Researcher: The target is a nucleotidyltransferase domain-containing protein from Sulfurimonas: MFCYNKQMINVLQTFFKKYNFDFVLLFGSAVTQTMHEMSDIDIGIFTKDTISLKDLGYISAMLENKLNKRVDISLLRDLEKKDPNFVFSILENHQLITLQDETSYIDFKTKAQLSYLDHKELIETNLKGLKNRIENGNFARRNYA

The starting binder is an antibody Fv: VH: QVQLVQSGAEVKKPGSSVKVSCKASGGTLSNELISWVRQAPGQGLEWMGWIIAKLGMTNYAQKFQGRVIITADESSNTAYMELNSLKSEDTAVYYCAKKQRKKATLIGLPPPYESMIWGQGTMVTVSS VL: DIVLTQTPLSLPVSLGDQASISCRSSQSPVNQDGVSYYHWYLQKPGQSPKLLIYKTDFRASGVPDRFSGSGSGTDFTLKISRVEAEDLGVYFCSQVTLLSTWTFGAGTKLELK

Co-folded model of the target and the binder:
């Protein structure tokens, strides 16, 4: 039971090592320790290249076969523009599977944080509140889609 | 092809500072993570830190924190490493380096080619 | 801090011998920051290091197939199936972390008996 996440992470790392994605991350229940039999495996892929639906289907099918679980893939490029609350929730609780372009990962995190803060009203008030909550460990989550 | 060309050898006295330059040609440094590594004569390789100029970010090895300053000038396409309060044990060849990856155009192909581009090295000698 | 321990530090060989170099990391990749990569470099006198093997077992461009890498967890191995004269020099293993911190082993000198 305790080896489940380690074995899953090893399978994911081995699988994605073969691809030229800038980075791949795991999020959702697999990271928040709420994983159960019916849970999906949530994968985020960042790439500057175009991915077809055929390629996504191939990756999902191969991983589902190896892991015997449903796999849900989210494309991370520009996600902060479409769904800033979702991307911020990914930021808060994720594990990197691969990292091949450090600049892309740091830039993604920076853009996701800035988009989340811009989504909130009154930037100056929000910055003071966020800083205080981080320092005290009381970070409130809002309106996750 | 990207090349990294470093400044020439320097002789310094203990207590002084050195600033080594690393100029890229055939490509832009701004989006690149540029690493600095040194090697004392007859010794192994030692990582000093890196810079990503576009993001205004640096990361320094703990050993050099407080003595090393890594900067970049995007207009001249040049990175710099400054090491302060020099000691005789800082005598070394100093290298800049970057990763080079070729993009794969299709999913499922063999892993993309990866290589490292190193500058030619800059000998810094610290002696009385 | 991560420490990479290479063994042996000196490896005398005859041309045509098989050679094997080991590298052990003081930290498991799983316990660190979730992602670490292991590489092998060859450095000849007066030259910059040259990448041979990246991500444990992939050969860099132009590297002959007599070089192979393997390993898992904290233990990694570089093998040369038949040593040639151009293979002589110092071999370094390295570990690169999420924050792109580099750690190098002390090196293994591959030299003629």
């Amino acid at each position: 039971m305790f080896c489940y996440n380690k074995q899953m992470i090893n399978v994911l790392q081995t699988f994605f090592k073969k691809y030229n994605f800038d980075f791949v991350l795991l999020f959702g229940s697999a990271v928040t320790q709420t994983m159960h039999e019916m849970s999906d495996i949530d994968i985020g892929i960042f790439t500057k290249d175009t991915i077809s639906l055929k390629d996504l289907g191939y990756i999902s099918a191969m991983l589902e076969n190896k892991l015997n679980k449903r796999v849900d893939i989210s494309l991370l490029r520009d996600l902060e523009k479409k769904d800033p609350n979702f991307v911020f929730s990914i930021l808060e609780n994720h594990q990197l599977i691969t990292l091949q372009d450090e600049t892309s990962y740091i830039d993604f995190k920076t853009k996701a944080q800035l988009s989340y803060l811009d989504h909130k009203e009154l930037i100056e008030t929000n910055l003071k509140g966020l800083k205080n909550r981080i320092e005290n460990g009381n970070f409130a989550r809002r309106n996750y889609a | 092809q990207v090349q990294l060309v470093q400044s020439g050898a320097e002789v310094k006295k203990p207590g002084s500072s050195v600033k080594v330059s690393c100029k890229a040609s055939g490509g832009t440094l701004s989006n690149e993570l540029i690493s600095w590594v040194r090697q004392a004569p007859g010794q192994g390789l030692e990582w000093m830190g890196w810079i990503i100029a576009k993001l205004g970010m640096t990361n320094y090895a703990q050993k050099f924190q407080g003595r090393v300053i890594i900067t970049a000038d995007e207009s001249s396409n040049t990175a710099y490493m400054e090491l302060n309060s020099l000691k005789s044990e800082d005598t070394a060849v100093y290298y800049c380096a970057k990763k080079q990856r070729k993009k794969a155009t299709l999913i499922g192909l063999p892993p993309p080619y990866e290589s490292m581009i190193w500058g030619q090295g800059t000998m810094v000698t610290v002696s009385s | 801090d991560i420490v990479l321990t290479q063994t042996p530090l000196s490896l005398p060989v005859s041309l045509g011998d098989q050679a094997s170099i080991s590298c052990r990391s003081s930290q498991s990749p799983v316990n660190q920051d979730g992602v670490s990569y292991y590489h092998w470099y060859l450095q000849k006198p007066g030259q910059s290091p040259k990448l041979l093997i990246y991500k444990t077992d992939f050969r860099a461009s132009g590297v002959p197939d007599r070089f192979s890498g393997s390993g898992s967890g904290t233990d990694f191995t570089l093998k040369i199936s038949r040593v040639e004269a151009e293979d002589l020099g110092v071999y370094f293993c390295s570990q690169v972390t999420l924050l792109s911190t580099w750690t190098f082993g002390a090196g293994t000198k591959l030299e003629l008996k």

Where does it sit?

Modeller: All structures and binding effects here come from computation, not measurement. Numbering is sequential along each chain; H: and L: mark the antibody's heavy and light chains, and target residues have no prefix. The site centres on K17 to N20 and on L96 to D107, which runs from a hydrophobic strand into an acidic helix. Each design mutates the best so far, called the template, and its mutations are kept only if it becomes the new template.

Researcher: What does H:K99T/H:K103Q/H:P112V do in CDR-H3?

Modeller: H:K99 forms a salt bridge with E102, H:K103 grazes N20 and D49, and H:P112 rests against N20. Predicted binding is weaker, with no reliable pose. Removing positive charges near acidic residues may contribute.

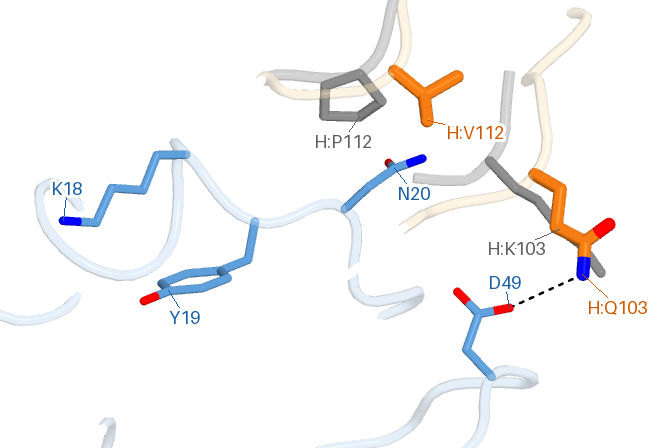
H:P112V and H:K103Q near Y19, N20 and D49, with old side chains gray, new ones orange and target residues blue. Throughout, dashed lines are the polar contacts of just the one model drawn; the text counts only contacts that most of the models share.

Researcher: And H:L55F/L:L98A/L:S100K?

Modeller: H:L55, in CDR-H2, touches I106 and D107. In CDR-L3, L:L98 meets L96, L99 and Y105, and L:S100 hydrogen-bonds to E102. This design is predicted to bind worse. Its placement is uncertain, but alanine may be too small to cover L99.

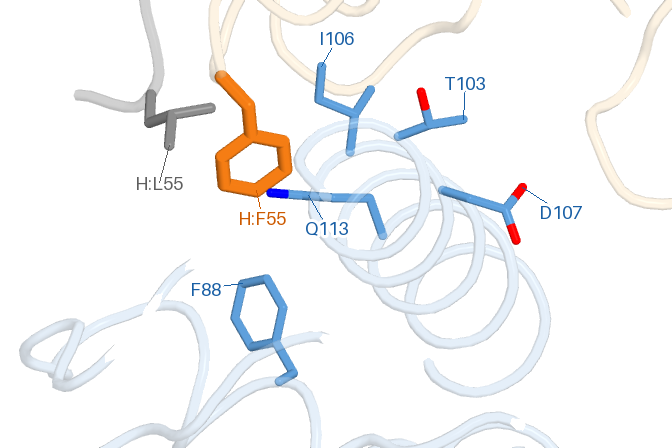
H:L55F near T103, I106 and D107.

Researcher: What about H:G108A/L:Q32K/L:L98M?

Modeller: H:G108 in CDR-H3 brushes Y19, L:Q32 in CDR-L1 has no consistent partner, and L:L98 lies against L96, L99 and Y105. Predicted binding is much stronger, and this becomes the template. In a shifted pose, L:M98 meets L99 and E102, L:K32 skims E92 to L96, and H:A108 makes no lasting contact. L:S100 releases E102, while L:L99 gains E102 and I106, and L:V35 gains L99. Better hydrophobic packing may be responsible, though no mutation can be credited alone.

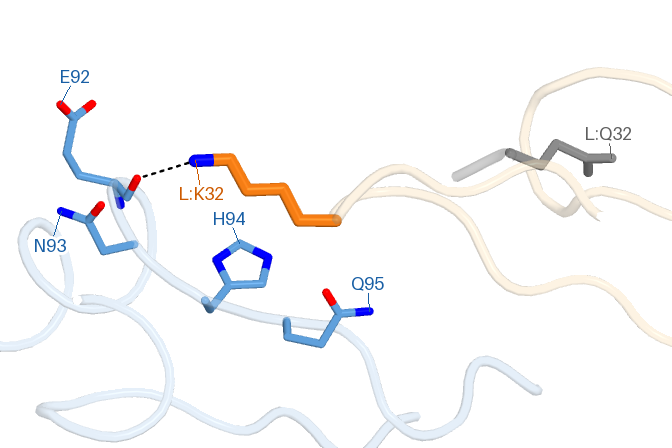
L:Q32K near E92 to Q95, with the old binder overlaid on the new pose.

Researcher: How does H:I52M/L:Y37N fare?

Modeller: H:I52 in CDR-H2 contacts T103, and L:Y37 in CDR-L1 hydrogen-bonds to the backbone of L99. The pair is expected to hurt greatly, and no dependable pose emerges. Asparagine is probably too short to replace tyrosine's bond.

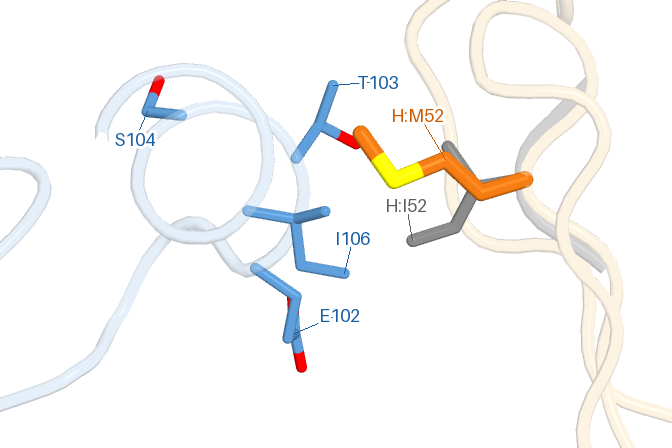
H:I52M near E102 and T103, overlaid on the template's pose.

Researcher: And H:R101K/L:D57Y?

Modeller: H:R101, in CDR-H3, hydrogen-bonds to N20's side chain and backbone, forms salt bridges with D22 and D101, and leans on Q100. L:D57, in CDR-L2, pairs with K17. Predicted binding is sharply reduced. The pose is unresolved, but lysine probably cannot reproduce arginine's branched bonding, and tyrosine offers K17 no opposite charge.

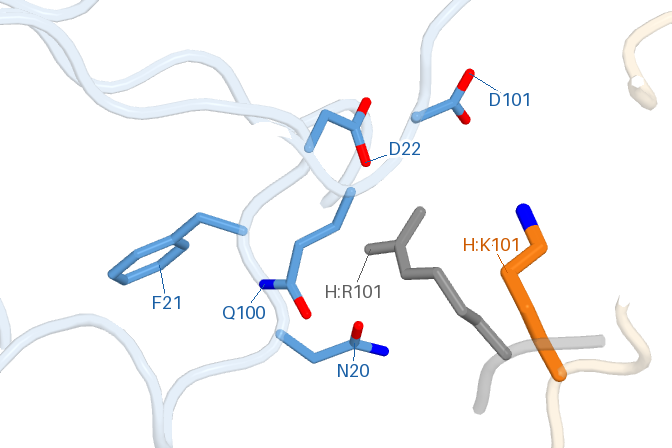
H:R101K near N20, D22 and D101, overlaid on the template's pose.

Researcher: What happens with H:L55Q/L:F58H?

Modeller: H:L55 covers T103 and I106, while L:F58 in CDR-L2 lies along K17 and K18. Predicted binding is far weaker, with no clear placement. Both replacements are more polar and may suit these residues' hydrocarbon portions less well.

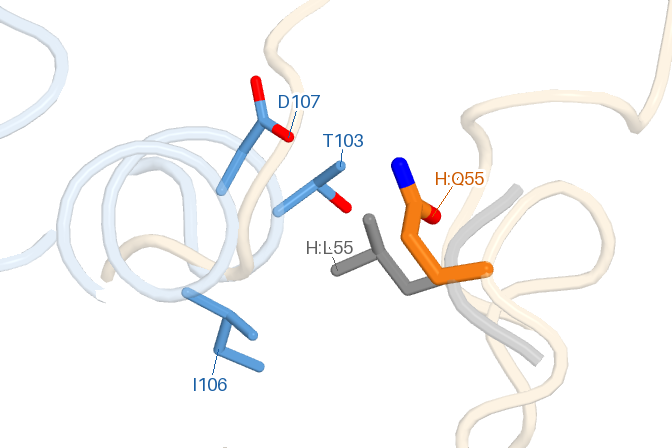
H:L55Q near T103 and I106, overlaid on the template's pose.

Researcher: And H:R101Q/H:K103T?

Modeller: H:R101 links N20, D22 and D101, and H:K103 touches D49. The design is predicted to bind much worse. Its contacts are uncertain, but glutamine cannot make arginine's salt bridges, and losing that network is a plausible cause.

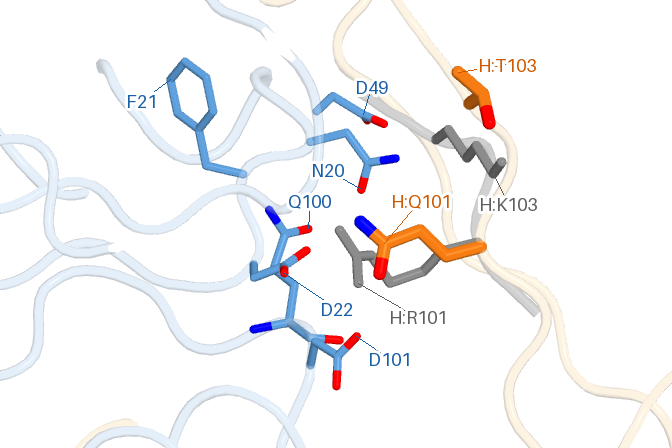
H:R101Q/H:K103T near D22, D49 and D101, overlaid on the template's pose.

Researcher: What does H:P112V/L:L99S change?

Modeller: H:P112 sits against Y19 and N20, while L:L99 in CDR-L3 nestles among the target's L99, E102, Y105 and I106. Predicted binding is reduced. H:V112 keeps N20, but L:S99 finds no lasting partner. The pose moves, and L:V35 trades L96 and L99 for Q13. A small polar serine probably leaves the largely hydrophobic patch between strand and helix uncovered, though the valine may share the blame.

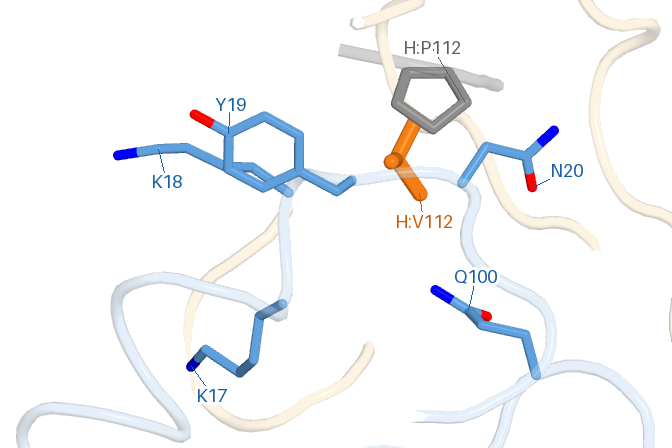
H:P112V near K18, Y19 and N20.

Researcher: What of H:R101K/L:Y37T?

Modeller: H:R101 holds its network around N20, and L:Y37 reaches L99's backbone. Changing both is expected to hurt badly, leaving no trustworthy pose. The positive charge and a hydroxyl survive, so reach and geometry probably matter.

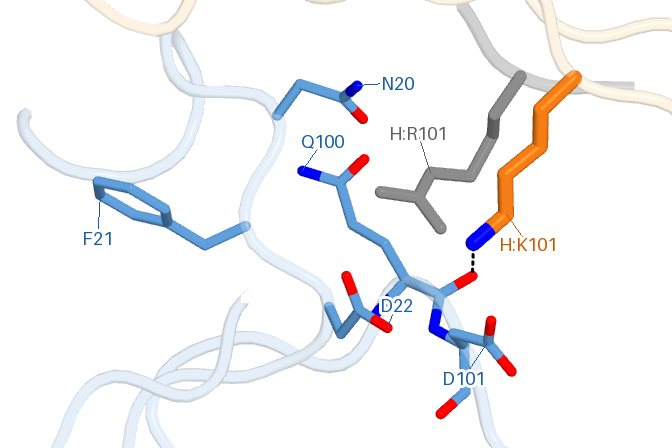
H:R101K beside N20, D22, Q100 and D101.

Researcher: How about H:R101I/L:F58Y?

Modeller: H:R101 bonds to N20 and two aspartates, and L:F58 rests on K17 and K18. Predicted binding is much weaker, and the complex has no settled arrangement. Isoleucine's side chain offers neither charge nor hydrogen bonds to this polar cluster, a likely cost. The effect of tyrosine's extra hydroxyl cannot be separated from it.

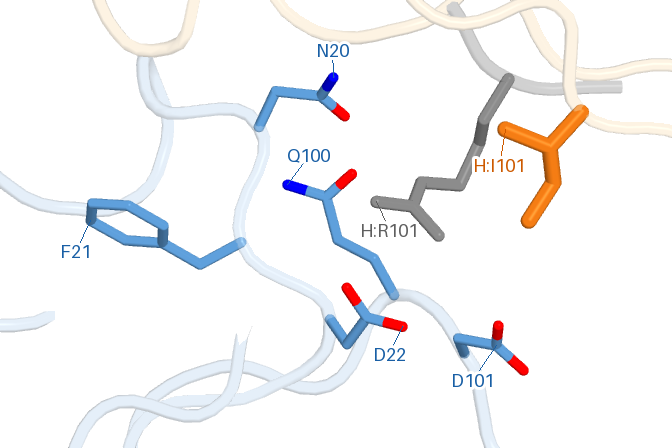
H:R101I near N20, D22 and D101.

Researcher: And H:P111A/L:D57E?

Modeller: H:P111 in CDR-H3 touches K18, and L:D57 forms its salt bridge with K17. This pair is predicted to bind far worse. There is no reliable pose to explain why. Alanine may loosen the loop, or glutamate's extra carbon may misplace the charge facing K17.

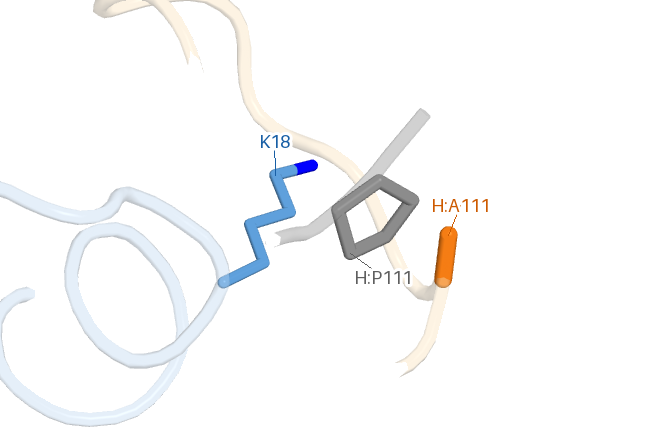
H:P111A near K18, overlaid on the template's pose.

Researcher: What follows from H:L55K/L:D33E?

Modeller: H:L55 lies on T103 and I106. L:D33, in CDR-L1, hydrogen-bonds to Y105 and forms a salt bridge with K109. The combination is expected to hurt. H:K55 now pairs with D107, while L:E33 only grazes L96. As the pose shifts, L:V35 leaves L96 and L99, and L:L99 leaves E102, to which L:S100 bonds again. The new polar contacts apparently do not repay what is lost.

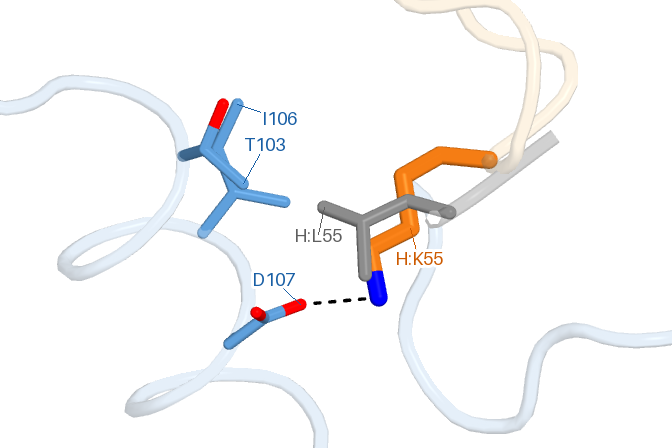
H:L55K near T103, I106 and D107.

Researcher: And H:A104V/L:M98Q/L:S100K?

Modeller: H:A104 in CDR-H3 touches N20 and makes a backbone hydrogen bond to D49. L:M98 contacts L99 and E102, and L:S100 has no regular partner. Predicted binding is greatly reduced, with the placement left unclear. Glutamine may be too polar beside L99, or lysine may crowd CDR-L3, but the three mutations cannot be told apart here.

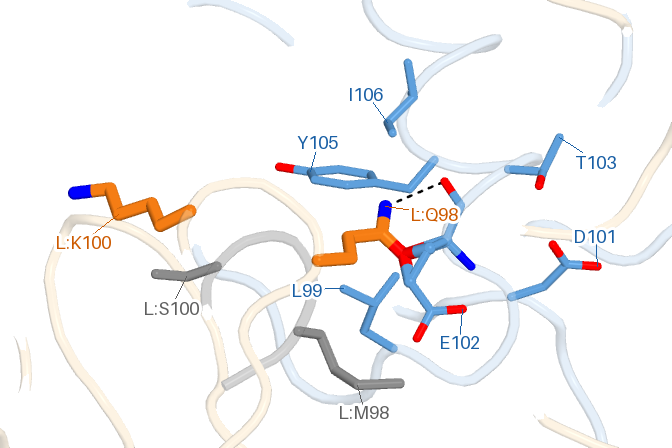
L:M98Q/L:S100K near L99, E102, Y105 and I106.

Researcher: How does H:I52F/L:K32R compare?

Modeller: H:I52 meets T103, and L:K32 lightly brushes E92 to L96. These mutations are expected to hurt severely. No convincing pose results, so it is only an inference that phenylalanine's ring fits against the helix less well than compact isoleucine.

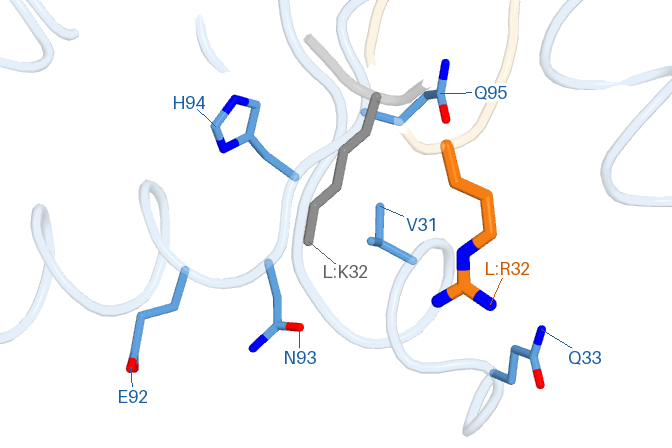
L:K32R near E92, N93, H94 and Q95.

Researcher: What about H:L106P/L:D33E?

Modeller: H:L106 in CDR-H3 rests against D55, while L:D33 bonds to Y105 and K109. Predicted binding is improved, making this the template. Neither new residue holds a consistent contact, so the contacts do not explain the gain. Proline might stiffen the long loop in a useful shape. L:D33E also appears in a design predicted to bind worse, which leaves its own contribution open.

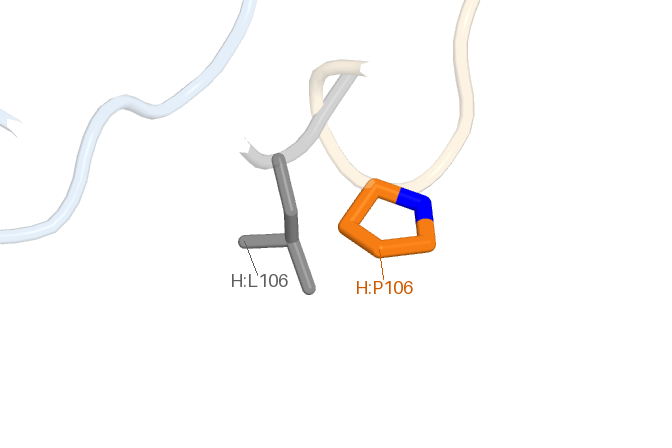
H:L106P, with the old binder overlaid on the new pose and no target residue close enough to draw.

Researcher: And H:L55V/H:M57Q/H:K102E?

Modeller: In CDR-H2, H:L55 covers T103 and I106, and H:M57 also touches I106. H:K102 in CDR-H3 makes a backbone hydrogen bond to N20. Predicted binding is weaker. H:V55 and H:Q57 still reach I106, but H:V55 misses T103 and H:E102 lets go of N20. H:R101 also loses its salt bridge with D22, and H:P112 leaves K18 and Y19. A negative charge may unsettle CDR-H3 near the target's aspartates, alongside thinner packing on the helix.

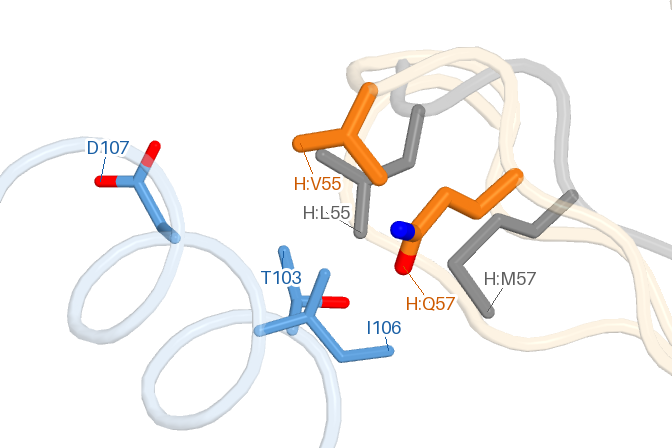
H:L55V/H:M57Q near T103, I106 and D107.

Researcher: What does H:A104V/L:M98P do?

Modeller: In this template H:A104 only skims N20 and D49, and L:M98 meets L99 and E102. The design is predicted to bind better and becomes the template. H:V104 settles against N20 and L:P98 keeps both of methionine's partners, although H:P112 loses Y19. Valine may fill a small gap, while proline may steady CDR-L3 and stay nonpolar. This also suggests that the earlier loss with H:A104V owes more to L:M98Q/L:S100K, though the templates differ.

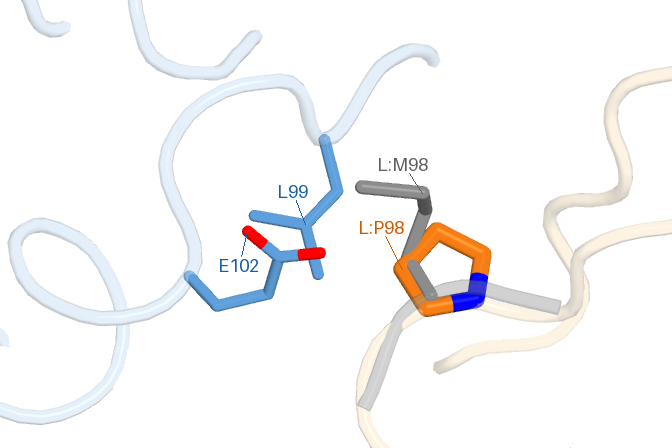
L:M98P near L99 and E102.

Researcher: Which design is best overall?

Modeller: That last template, which is predicted to bind far better than the start. It carries H:A104V/H:L106P/H:G108A/L:Q32K/L:D33E/L:L98P: VH: QVQLVQSGAEVKKPGSSVKVSCKASGGTLSNELISWVRQAPGQGLEWMGWIIAKLGMTNYAQKFQGRVIITADESSNTAYMELNSLKSEDTAVYYCAKKQRKKVTPIALPPPYESMIWGQGTMVTVSS VL: DIVLTQTPLSLPVSLGDQASISCRSSQSPVNKEGVSYYHWYLQKPGQSPKLLIYKTDFRASGVPDRFSGSGSGTDFTLKISRVEAEDLGVYFCSQVTPLSTWTFGAGTKLELK

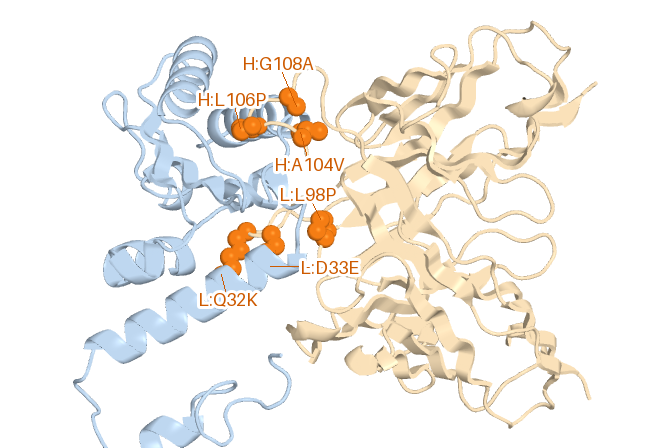
The final complex, with the target pale blue, the binder pale orange and side chains that differ from the start as orange spheres.

Researcher: What does this target want from a binder?

Modeller: The predictions favor arginine at H:101, bonding to N20, D22 and Q100, within a positively charged stretch of CDR-H3. They favor nonpolar cover for the strand and helix: L:V35 on L96 and T98, proline or methionine at L:98 on L99, L:L99 among L99, Y105 and I106, and H:L55 and H:M57 on I106. L:Y37 supplies the reach to L99's backbone, while L:D57 and L:F58 give K17 an opposite charge and an aromatic surface.

They disfavor designs that replace H:R101, even with lysine, remove the neighbouring lysines, shorten L:Y37, alter H:I52, H:L55, L:D57 or L:F58, or put polar residues at L:98 or L:99 or lysine at L:100. Every mutation comes in a group, so each single-position preference remains an inference.